Antibody variants against a COMM domain-containing protein

The target, a COMM domain-containing protein: MQLHFTKDVLPDSVSTDFQNLNKLNEQQFLCLIEILFQFLLEPKETERFMQKLTEFAGQHGMSAGPLRNLMKSVLLVPQGALKKNLTTEQIREDLVTLGLYEDKSALFSQQWGEHYAALSRLAVGQTLMVNQLVDMEWKFGVTVGTSEIYKVGNIFLQLKLVVRKGNSTENIYMELTLPQFYNFLHEMERAKASMECFS

The starting antibody Fv: VH: EVQLVQSGAEVKKPGASVKVSCKASGYTFTDYNIHWVRQAPGQGLEWIGYIDMGFGRTTYRRKFQGRVTMTADTSTSTVYMELSSLRSEDTAVYYCARALNRHSPWDFDYWGQGTLVTVSS VL: DVQVTQSPSSLSASVGDRVTITCRSSQSVVRYRGKDLLSWYLHKPGKAPQLLIYEASTRASGVPDRFSGSGSGTDFTLTISSLQPEDFATYYCQQFYDNVLTFGQGTKVEIK

In silico complex, binder last:
Amino acid sequence: MQLHFTKDVLPDSVSTDFQNLNKLNEQQFLCLIEILFQFLLEPKETERFMQKLTEFAGQHGMSAGPLRNLMKSVLLVPQGALKKNLTTEQIREDLVTLGLYEDKSALFSQQWGEHYAALSRLAVGQTLMVNQLVDMEWKFGVTVGTSEIYKVGNIFLQLKLVVRKGNSTENIYMELTLPQFYNFLHEMERAKASMECFS
Amino acid sequence: EVQLVQSGAEVKKPGASVKVSCKASGYTFTDYNIHWVRQAPGQGLEWIGYIDMGFGRTTYRRKFQGRVTMTADTSTSTVYMELSSLRSEDTAVYYCARALNRHSPWDFDYWGQGTLVTVSS
Amino acid sequence: DVQVTQSPSSLSASVGDRVTITCRSSQSVVRYRGKDLLSWYLHKPGKAPQLLIYEASTRASGVPDRFSGSGSGTDFTLTISSLQPEDFATYYCQQFYDNVLTFGQGTKVEIK
Repeated sequence: MQLHFTKDVLPDSVSTDFQNLNKLNEQQFLCLIEILFQFLLEPKETERFMQKLTEFAGQHGMSAGPLRNLMKSVLLVPQGALKKNLTTEQIREDLVTLGLYEDKSALFSQQWGEHYAALSRLAVGQTLMVNQLVDMEWKFGVTVGTSEIYKVGNIFLQLKLVVRKGNSTENIYMELTLPQFYNFLHEMERAKASMECFS
Repeated sequence: EVQLVQSGAEVKKPGASVKVSCKASGYTFTDYNIHWVRQAPGQGLEWIGYIDMGFGRTTYRRKFQGRVTMTADTSTSTVYMELSSLRSEDTAVYYCARALNRHSPWDFDYWGQGTLVTVSS
Repeated sequence: DVQVTQSPSSLSASVGDRVTITCRSSQSVVRYRGKDLLSWYLHKPGKAPQLLIYEASTRASGVPDRFSGSGSGTDFTLTISSLQPEDFATYYCQQFYDNVLTFGQGTKVEIK
């Protein structure tokens, strides 16, 4: 089984959970993935997520325990997809490989595409808060065109973020245009101000 | 060996209820759905619904919604189908069926022997 | 509700004949890993139905290779390449859509 969102060997229960997801009708499936994406956008609201799953189970004559276990398996896909910056097509292919019916896989991947920008931005902010930023370095550069018009070089900034992950550090490399760099600095100032409000 | 053994024939009056059992053996009971299918005299096969013991839900064809109830007893590996407010057109042979495998829960490779339910005044 | 229509409703044929039964659904069947979820059953009086074909074209275990299934989307075909005496029965297609199963009305195959 070749998947894009993970290289890990998944437990057999994951395949079973996707087979159980296939047993929902379209309306139930869409409702459930809406609950899933609401949680992904508000991950601190674990209690609300669990309450919504319990309500969903009651409304559709289902056991809440099996539904919660199913949702833990389903969460692996978007979480891995965010870490690996998967395309909508790669997520759809992974869901089909996991055994989700093709119509449901298309619906899920469409919802992923609609929420991706917000989810991606949230994931970057959460990484910086959870993994302590240790150091930041930058290097100014100019791209050289390989065409007849290379005199119009693009100015870029190579940014290296050194981030603490547990007992080790990890380097995150980005290349930004000057406008993108100024926007990045602005986003970092907003994040810092927000963190100071909560201290 | 996978086996589905159903309860014996029943004779009921209009307005009564009938409860047919289906005892499963030879596999892990909660891993597979049990479906119910009937055939009235001179008629084709008609799907009634299914029960999923692992996911804990039931699904019924709209025609039977409100009149059919499917339950399971995991300690005895037995599924029950109860049909209420019986009419003469409910006279049929009722079959339980198990899916071929877990990813193909709609393909019935194992069937019970059938239970004749006769509804007459 | 999904409508599933078989054609013909009945036919008479001789041993050795090629028999073709069609199944048309009002809704495209659900797909699982590139396979259409459409099944064919054989049913004889006094016996439980027998699965012949699943996923449109896959023969069930123990089913002779004279039985074959084809088709996709809304239109499917069961073919018996050389009819045998034990093949007279009523044949049903079964369609799956949106967590509901629907059998066709049946095709009775009689031997001349």

The site was largely helical. The heavy chain met target Lys23 and a neighbouring patch around Asn20, Met62 and Leu70. The light chain covered target Thr97 to Glu102 and also reached Gln19 and the stretch from Lys23 to Glu26. Numbering runs sequentially along each chain, following no antibody scheme. Nothing was measured in a lab: the structures and every effect described here were computed.

Step 1. Heavy-chain aspartate 52 to glutamine, placed in the starting parent sequence, was predicted to be very unfavorable to binding. Asp52, in CDR-H2, had formed a salt bridge with target Lys23, and the variant could not be placed reliably. Glutamine can hydrogen-bond but is neutral, so the missing charge probably mattered.

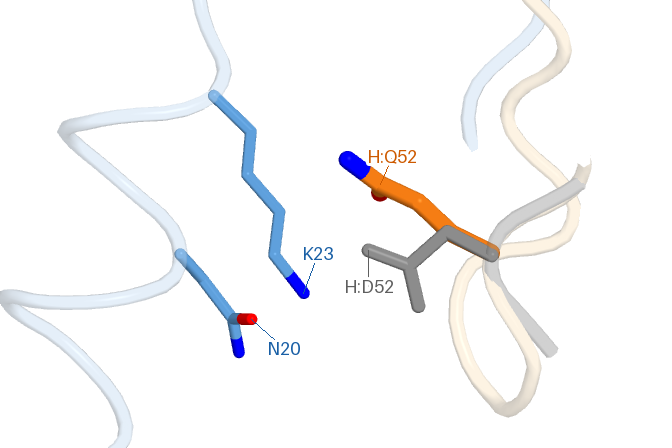
Heavy-chain aspartate 52 to glutamine overlaid on the parent pose, with the old side chain gray, the new one orange, and target Asn20 and Lys23 blue. Dashes in these pictures mark polar contacts in a single prediction; a bond that most other predictions lack is treated as absent in the text.

Step 2. With heavy-chain arginine 102 to glycine and light-chain aspartate 98 to tyrosine, predicted association deteriorated sharply. The arginine had only grazed target Thr16 and Gln19, while the aspartate lay against target Asn25 and hydrogen-bonded to the Glu26 backbone. No dependable complex emerged, and neither mutation could be blamed alone.

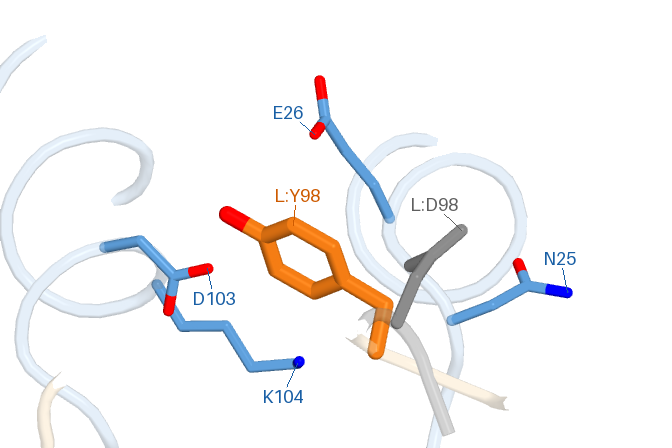
Light-chain aspartate 98 to tyrosine on the parent pose, with target Asn25, Glu26, Asp103 and Lys104.

Step 3. The model said light-chain aspartate 98 to tryptophan greatly weakened the interface. A bulky ring replaced the carboxylate that had bonded to the target Glu26 backbone, and the binding mode became uncertain. This CDR-L3 position apparently disfavored large aromatics.

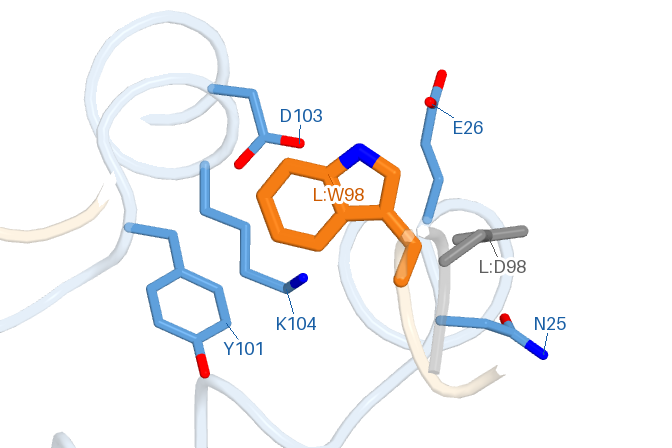
Light-chain aspartate 98 to tryptophan on the parent pose, near target Asn25, Glu26 and Tyr101.

Step 4. Engineered into the parent sequence, the heavy-chain arginine 57 to serine mutation tightened predicted binding and was carried forward. Arginine had hydrogen-bonded to target Gln28, whereas serine made no consistent contact, so the contacts did not explain the gain. Less positive charge near target Lys23 may have helped.

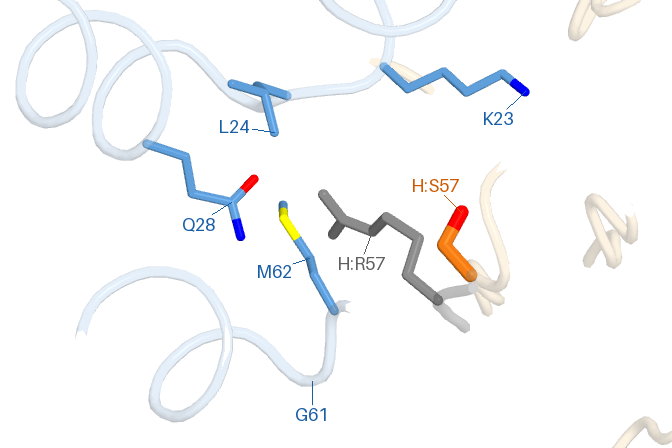
Heavy-chain arginine 57 to serine, with target Lys23, Gln28 and Met62.

Step 5. Heavy-chain aspartate 52 to glycine with phenylalanine 55 to alanine seemed highly unfavorable to modelled binding. The pair removed both the salt bridge to target Lys23 and the ring resting on target Asn20, Met62, Pro66 and Leu70. Either loss could have left the complex so poorly defined.

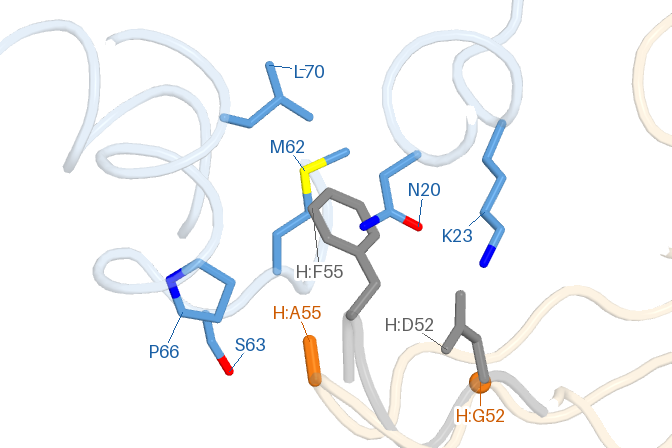
Heavy-chain aspartate 52 to glycine and phenylalanine 55 to alanine on the parent pose, with target Lys23, Met62 and Leu70.

Step 6. With light-chain leucine 37 to isoleucine and aspartate 98 to glutamate, predicted association seemed to hold, and the parent sequence stayed. Leucine's faint contact with target Tyr101 disappeared, as did aspartate's, by now marginal, with Asn25 and Glu26. Heavy-chain Phe55 also slipped off target Leu70, apparently at little cost.

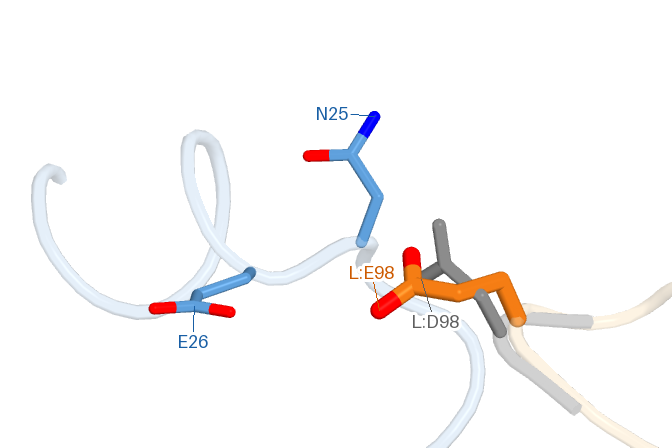
Light-chain aspartate 98 to glutamate, with target Asn25 and Glu26.

Step 7. The model said heavy-chain tyrosine 50 to glutamine left the interface about as strong, and it was not kept. Tyrosine had merely brushed target Lys23 and glutamine found no lasting partner, so there was probably little to lose.

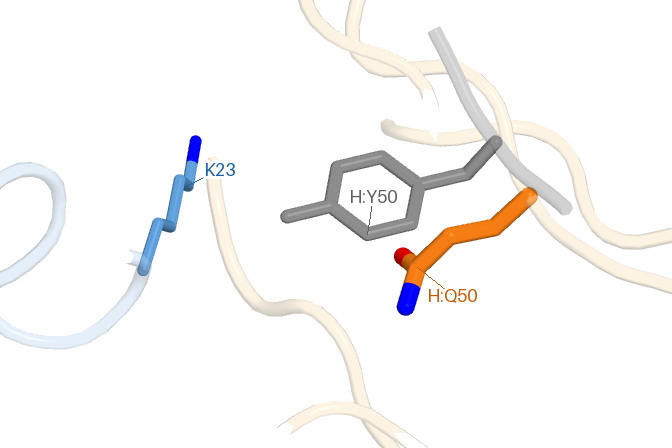
Heavy-chain tyrosine 50 to glutamine, with target Lys23.

Step 8. The light-chain arginine 31 to tyrosine mutation greatly loosened predicted binding. Arg31, in CDR-L1, had lain along target Glu102, making a salt bridge and a main-chain hydrogen bond. The variant had no convincing placement, perhaps because a rigid, neutral ring suited that glutamate less than a flexible, positive chain.

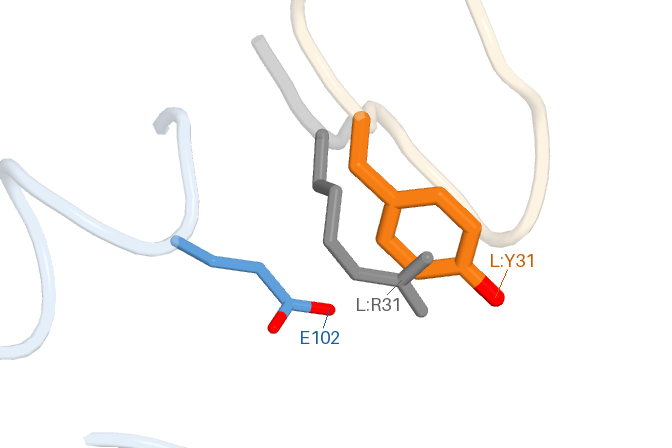
Light-chain arginine 31 to tyrosine, with target Glu102.

Step 9. Light-chain tyrosine 32 to glutamate seemed strongly unfavorable to computed binding. Tyrosine had hydrogen-bonded to target Gln19 and covered Gly99 and Tyr101. The variant's position was unresolved, but glutamate would offer no flat surface and would bring negative charge toward an acidic stretch.

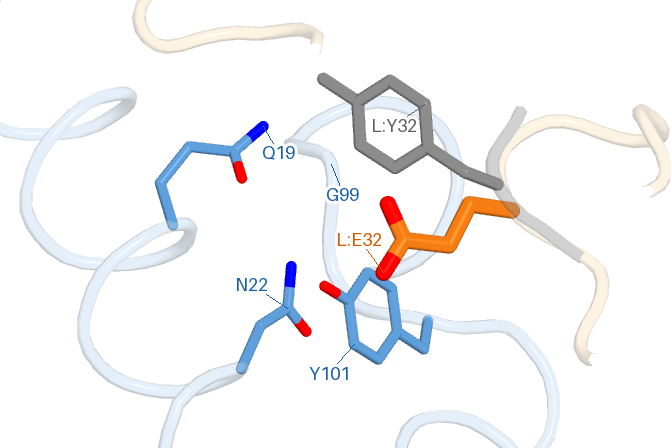
Light-chain tyrosine 32 to glutamate on the parent pose, with target Gln19, Gly99 and Tyr101.

Step 10. With heavy-chain phenylalanine 55 to tyrosine, modelled association held roughly level, and phenylalanine stayed. The more polar ring kept target Asn20 but lost Met62, Pro66 and Leu70. The contacts did not explain why this cost so little.

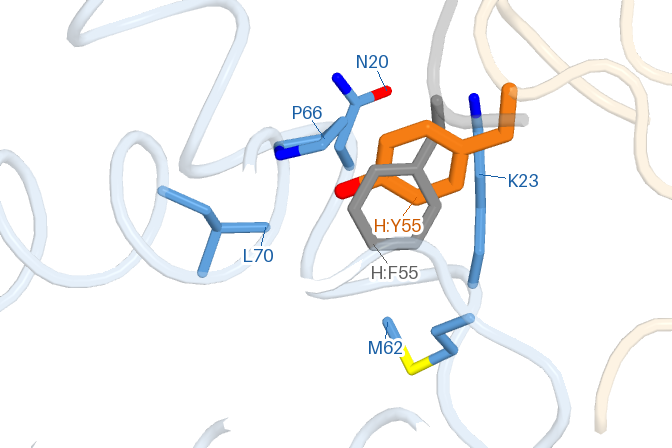
Heavy-chain phenylalanine 55 to tyrosine, with target Asn20, Met62, Pro66 and Leu70.

Step 11. In the model, light-chain tyrosine 32 to serine with arginine 33 to isoleucine weakened the interface severely. Serine lacked the ring that had covered target Gly99 and Tyr101, and isoleucine replaced a residue hydrogen-bonded to the target Thr97 backbone. The complex was uncertain, and the two effects were inseparable.

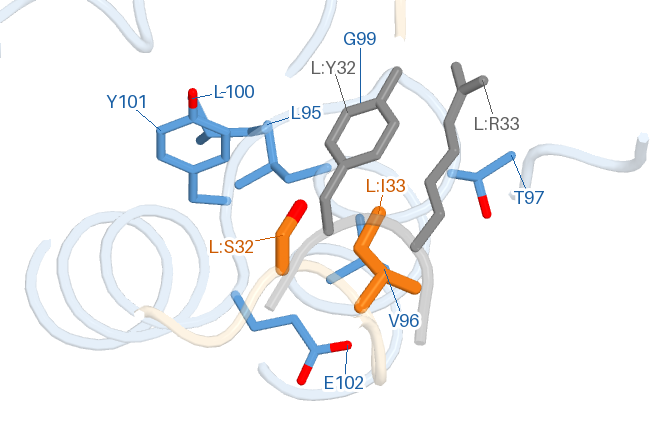
Light-chain tyrosine 32 to serine and arginine 33 to isoleucine on the parent pose, with target Thr97, Gly99 and Tyr101.

Step 12. Introduced together, heavy-chain aspartate 52 to threonine and phenylalanine 55 to tyrosine loosened predicted binding drastically, leaving no trustworthy arrangement. Since the tyrosine alone had been tolerated, the likely cause was losing the salt bridge to target Lys23.

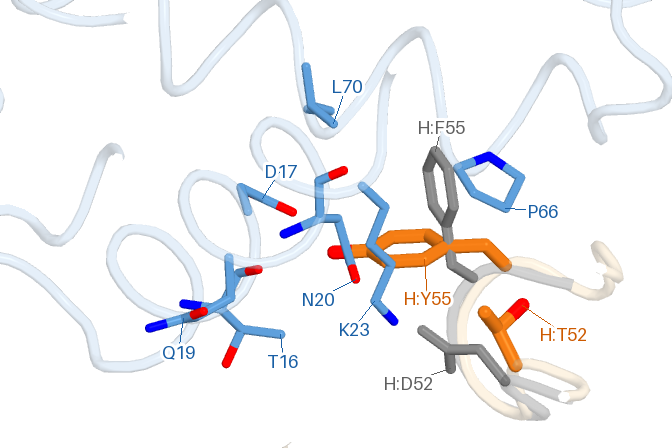
Heavy-chain aspartate 52 to threonine and phenylalanine 55 to tyrosine on the parent pose, with target Asn20, Lys23 and Leu70.

Step 13. Light-chain valine 30 to glutamine with arginine 31 to lysine appeared very unfavorable to predicted binding. Valine had sat against target Tyr101 and arginine had paired with target Glu102. The variant could not be located with confidence; glutamine's polarity, lysine's shorter reach or both may have been responsible.

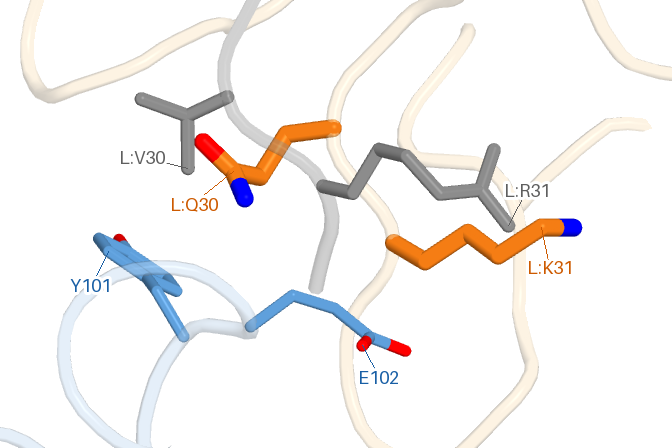
Light-chain valine 30 to glutamine and arginine 31 to lysine, with target Tyr101 and Glu102.

Step 14. With light-chain valine 30 to leucine and glycine 34 to tyrosine, computed association deteriorated steeply. Valine had contacted target Tyr101, and the glycine backbone had hydrogen-bonded to target Glu102. Extra bulk at either position might have distorted the loop, though no reliable structure showed this.

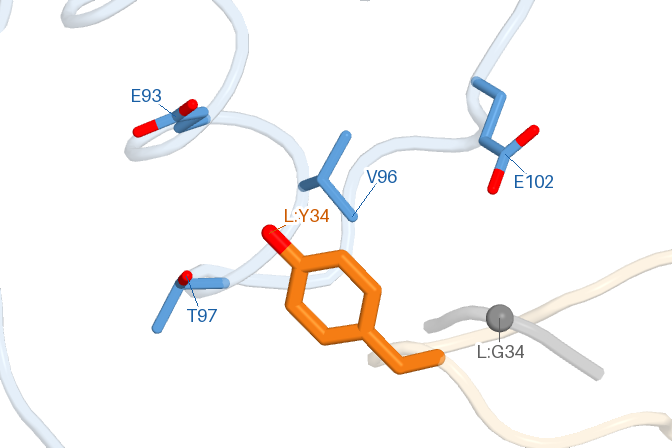
Light-chain glycine 34 to tyrosine, with target Glu93, Val96, Thr97 and Glu102.

Step 15. The model said heavy-chain glycine 54 to phenylalanine with light-chain arginine 31 to lysine greatly strengthened the interface, and both entered the parent sequence. Where glycine had made no regular contact, the ring settled onto target Asn20, Pro66 and Leu70, while heavy-chain Phe55 gained target Leu24 and Leu67. Lysine kept the packing and main-chain bond with target Glu102 but not the salt bridge, and light-chain Tyr32 lost its bond to target Gln19. Added hydrophobic burial was a plausible explanation, although neither mutation was tested alone.

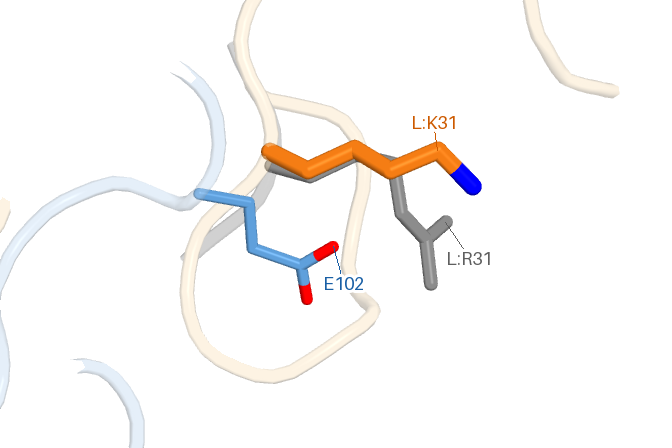
Light-chain arginine 31 to lysine, with target Glu102.

Step 16. Built into the parent sequence, heavy-chain serine 57 to aspartate and light-chain asparagine 99 to proline made predicted binding far looser. Serine had skimmed target His60 to Met62, while asparagine had touched target Asn25 and bonded to the Lys23 backbone. The complex became ill-defined. Proline cannot donate that hydrogen bond, but the new charge may also have contributed.

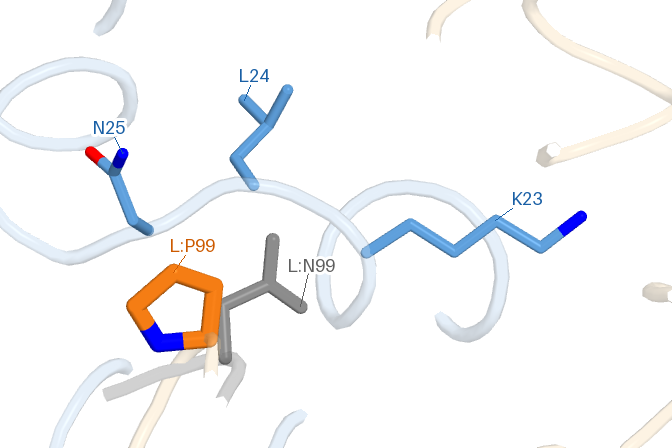
Light-chain asparagine 99 to proline on the parent pose, with target Lys23, Leu24 and Asn25.

Step 17. Heavy-chain asparagine 33 to aspartate with histidine 103 to proline seemed favorable to predicted binding, and both were kept. At position 33, a hydrogen bond to target Lys23 became a salt bridge. Proline largely gave up histidine's contact with target Gln19, but heavy-chain Pro105 and Trp106 closed onto target Lys23 as heavy-chain Phe55 left it. Charge pairing, a stiffer CDR-H3 or both could account for the gain.

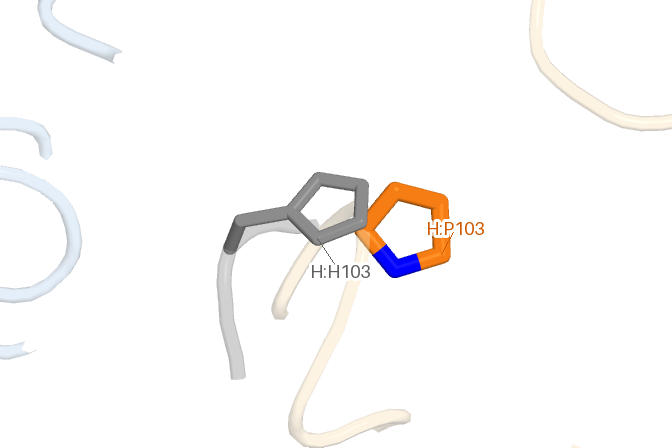
Heavy-chain histidine 103 to proline, with the old binder laid onto the new pose and no target residue close enough to draw.

The best design carried heavy-chain Asp33, Phe54, Ser57 and Pro103 with light-chain Lys31. Its interface was confidently modelled and predicted to be far better than the starting one.

Its sequence: VH: EVQLVQSGAEVKKPGASVKVSCKASGYTFTDYDIHWVRQAPGQGLEWIGYIDMFFGSTTYRRKFQGRVTMTADTSTSTVYMELSSLRSEDTAVYYCARALNRPSPWDFDYWGQGTLVTVSS VL: DVQVTQSPSSLSASVGDRVTITCRSSQSVVKYRGKDLLSWYLHKPGKAPQLLIYEASTRASGVPDRFSGSGSGTDFTLTISSLQPEDFATYYCQQFYDNVLTFGQGTKVEIK

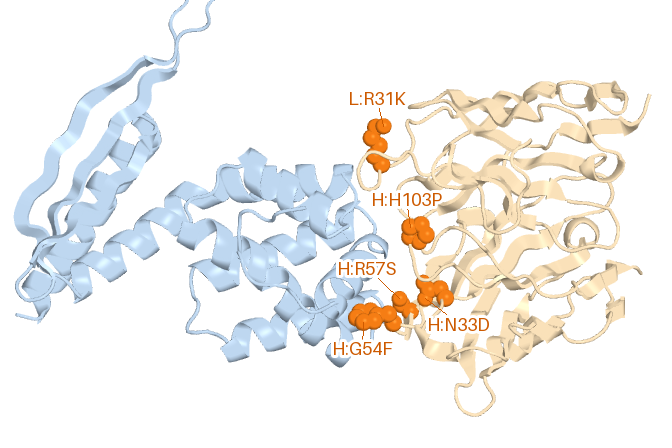
The whole final complex, with the target pale blue, the binder pale orange and side chains that differ from the start as orange spheres.

The predictions favored acidic side chains at heavy-chain 33 and 52 around target Lys23, and aromatic rings at heavy-chain 54 and 55 over the target's Met62, Pro66 and Leu70 patch, with serine preferred to arginine at heavy-chain 57. Along target Thr97 to Glu102, they favored keeping light-chain Val30, a flexible positive residue at 31, aromatic Tyr32, Arg33 and Gly34. Near target Asn25, they favored an acid at light-chain 98 and asparagine at 99. Several of these preferences rested only on paired mutations. The clearest things to avoid were neutralizing heavy-chain Asp52, trading light-chain Tyr32 for an acid, and putting large aromatics at light-chain 31 or 98.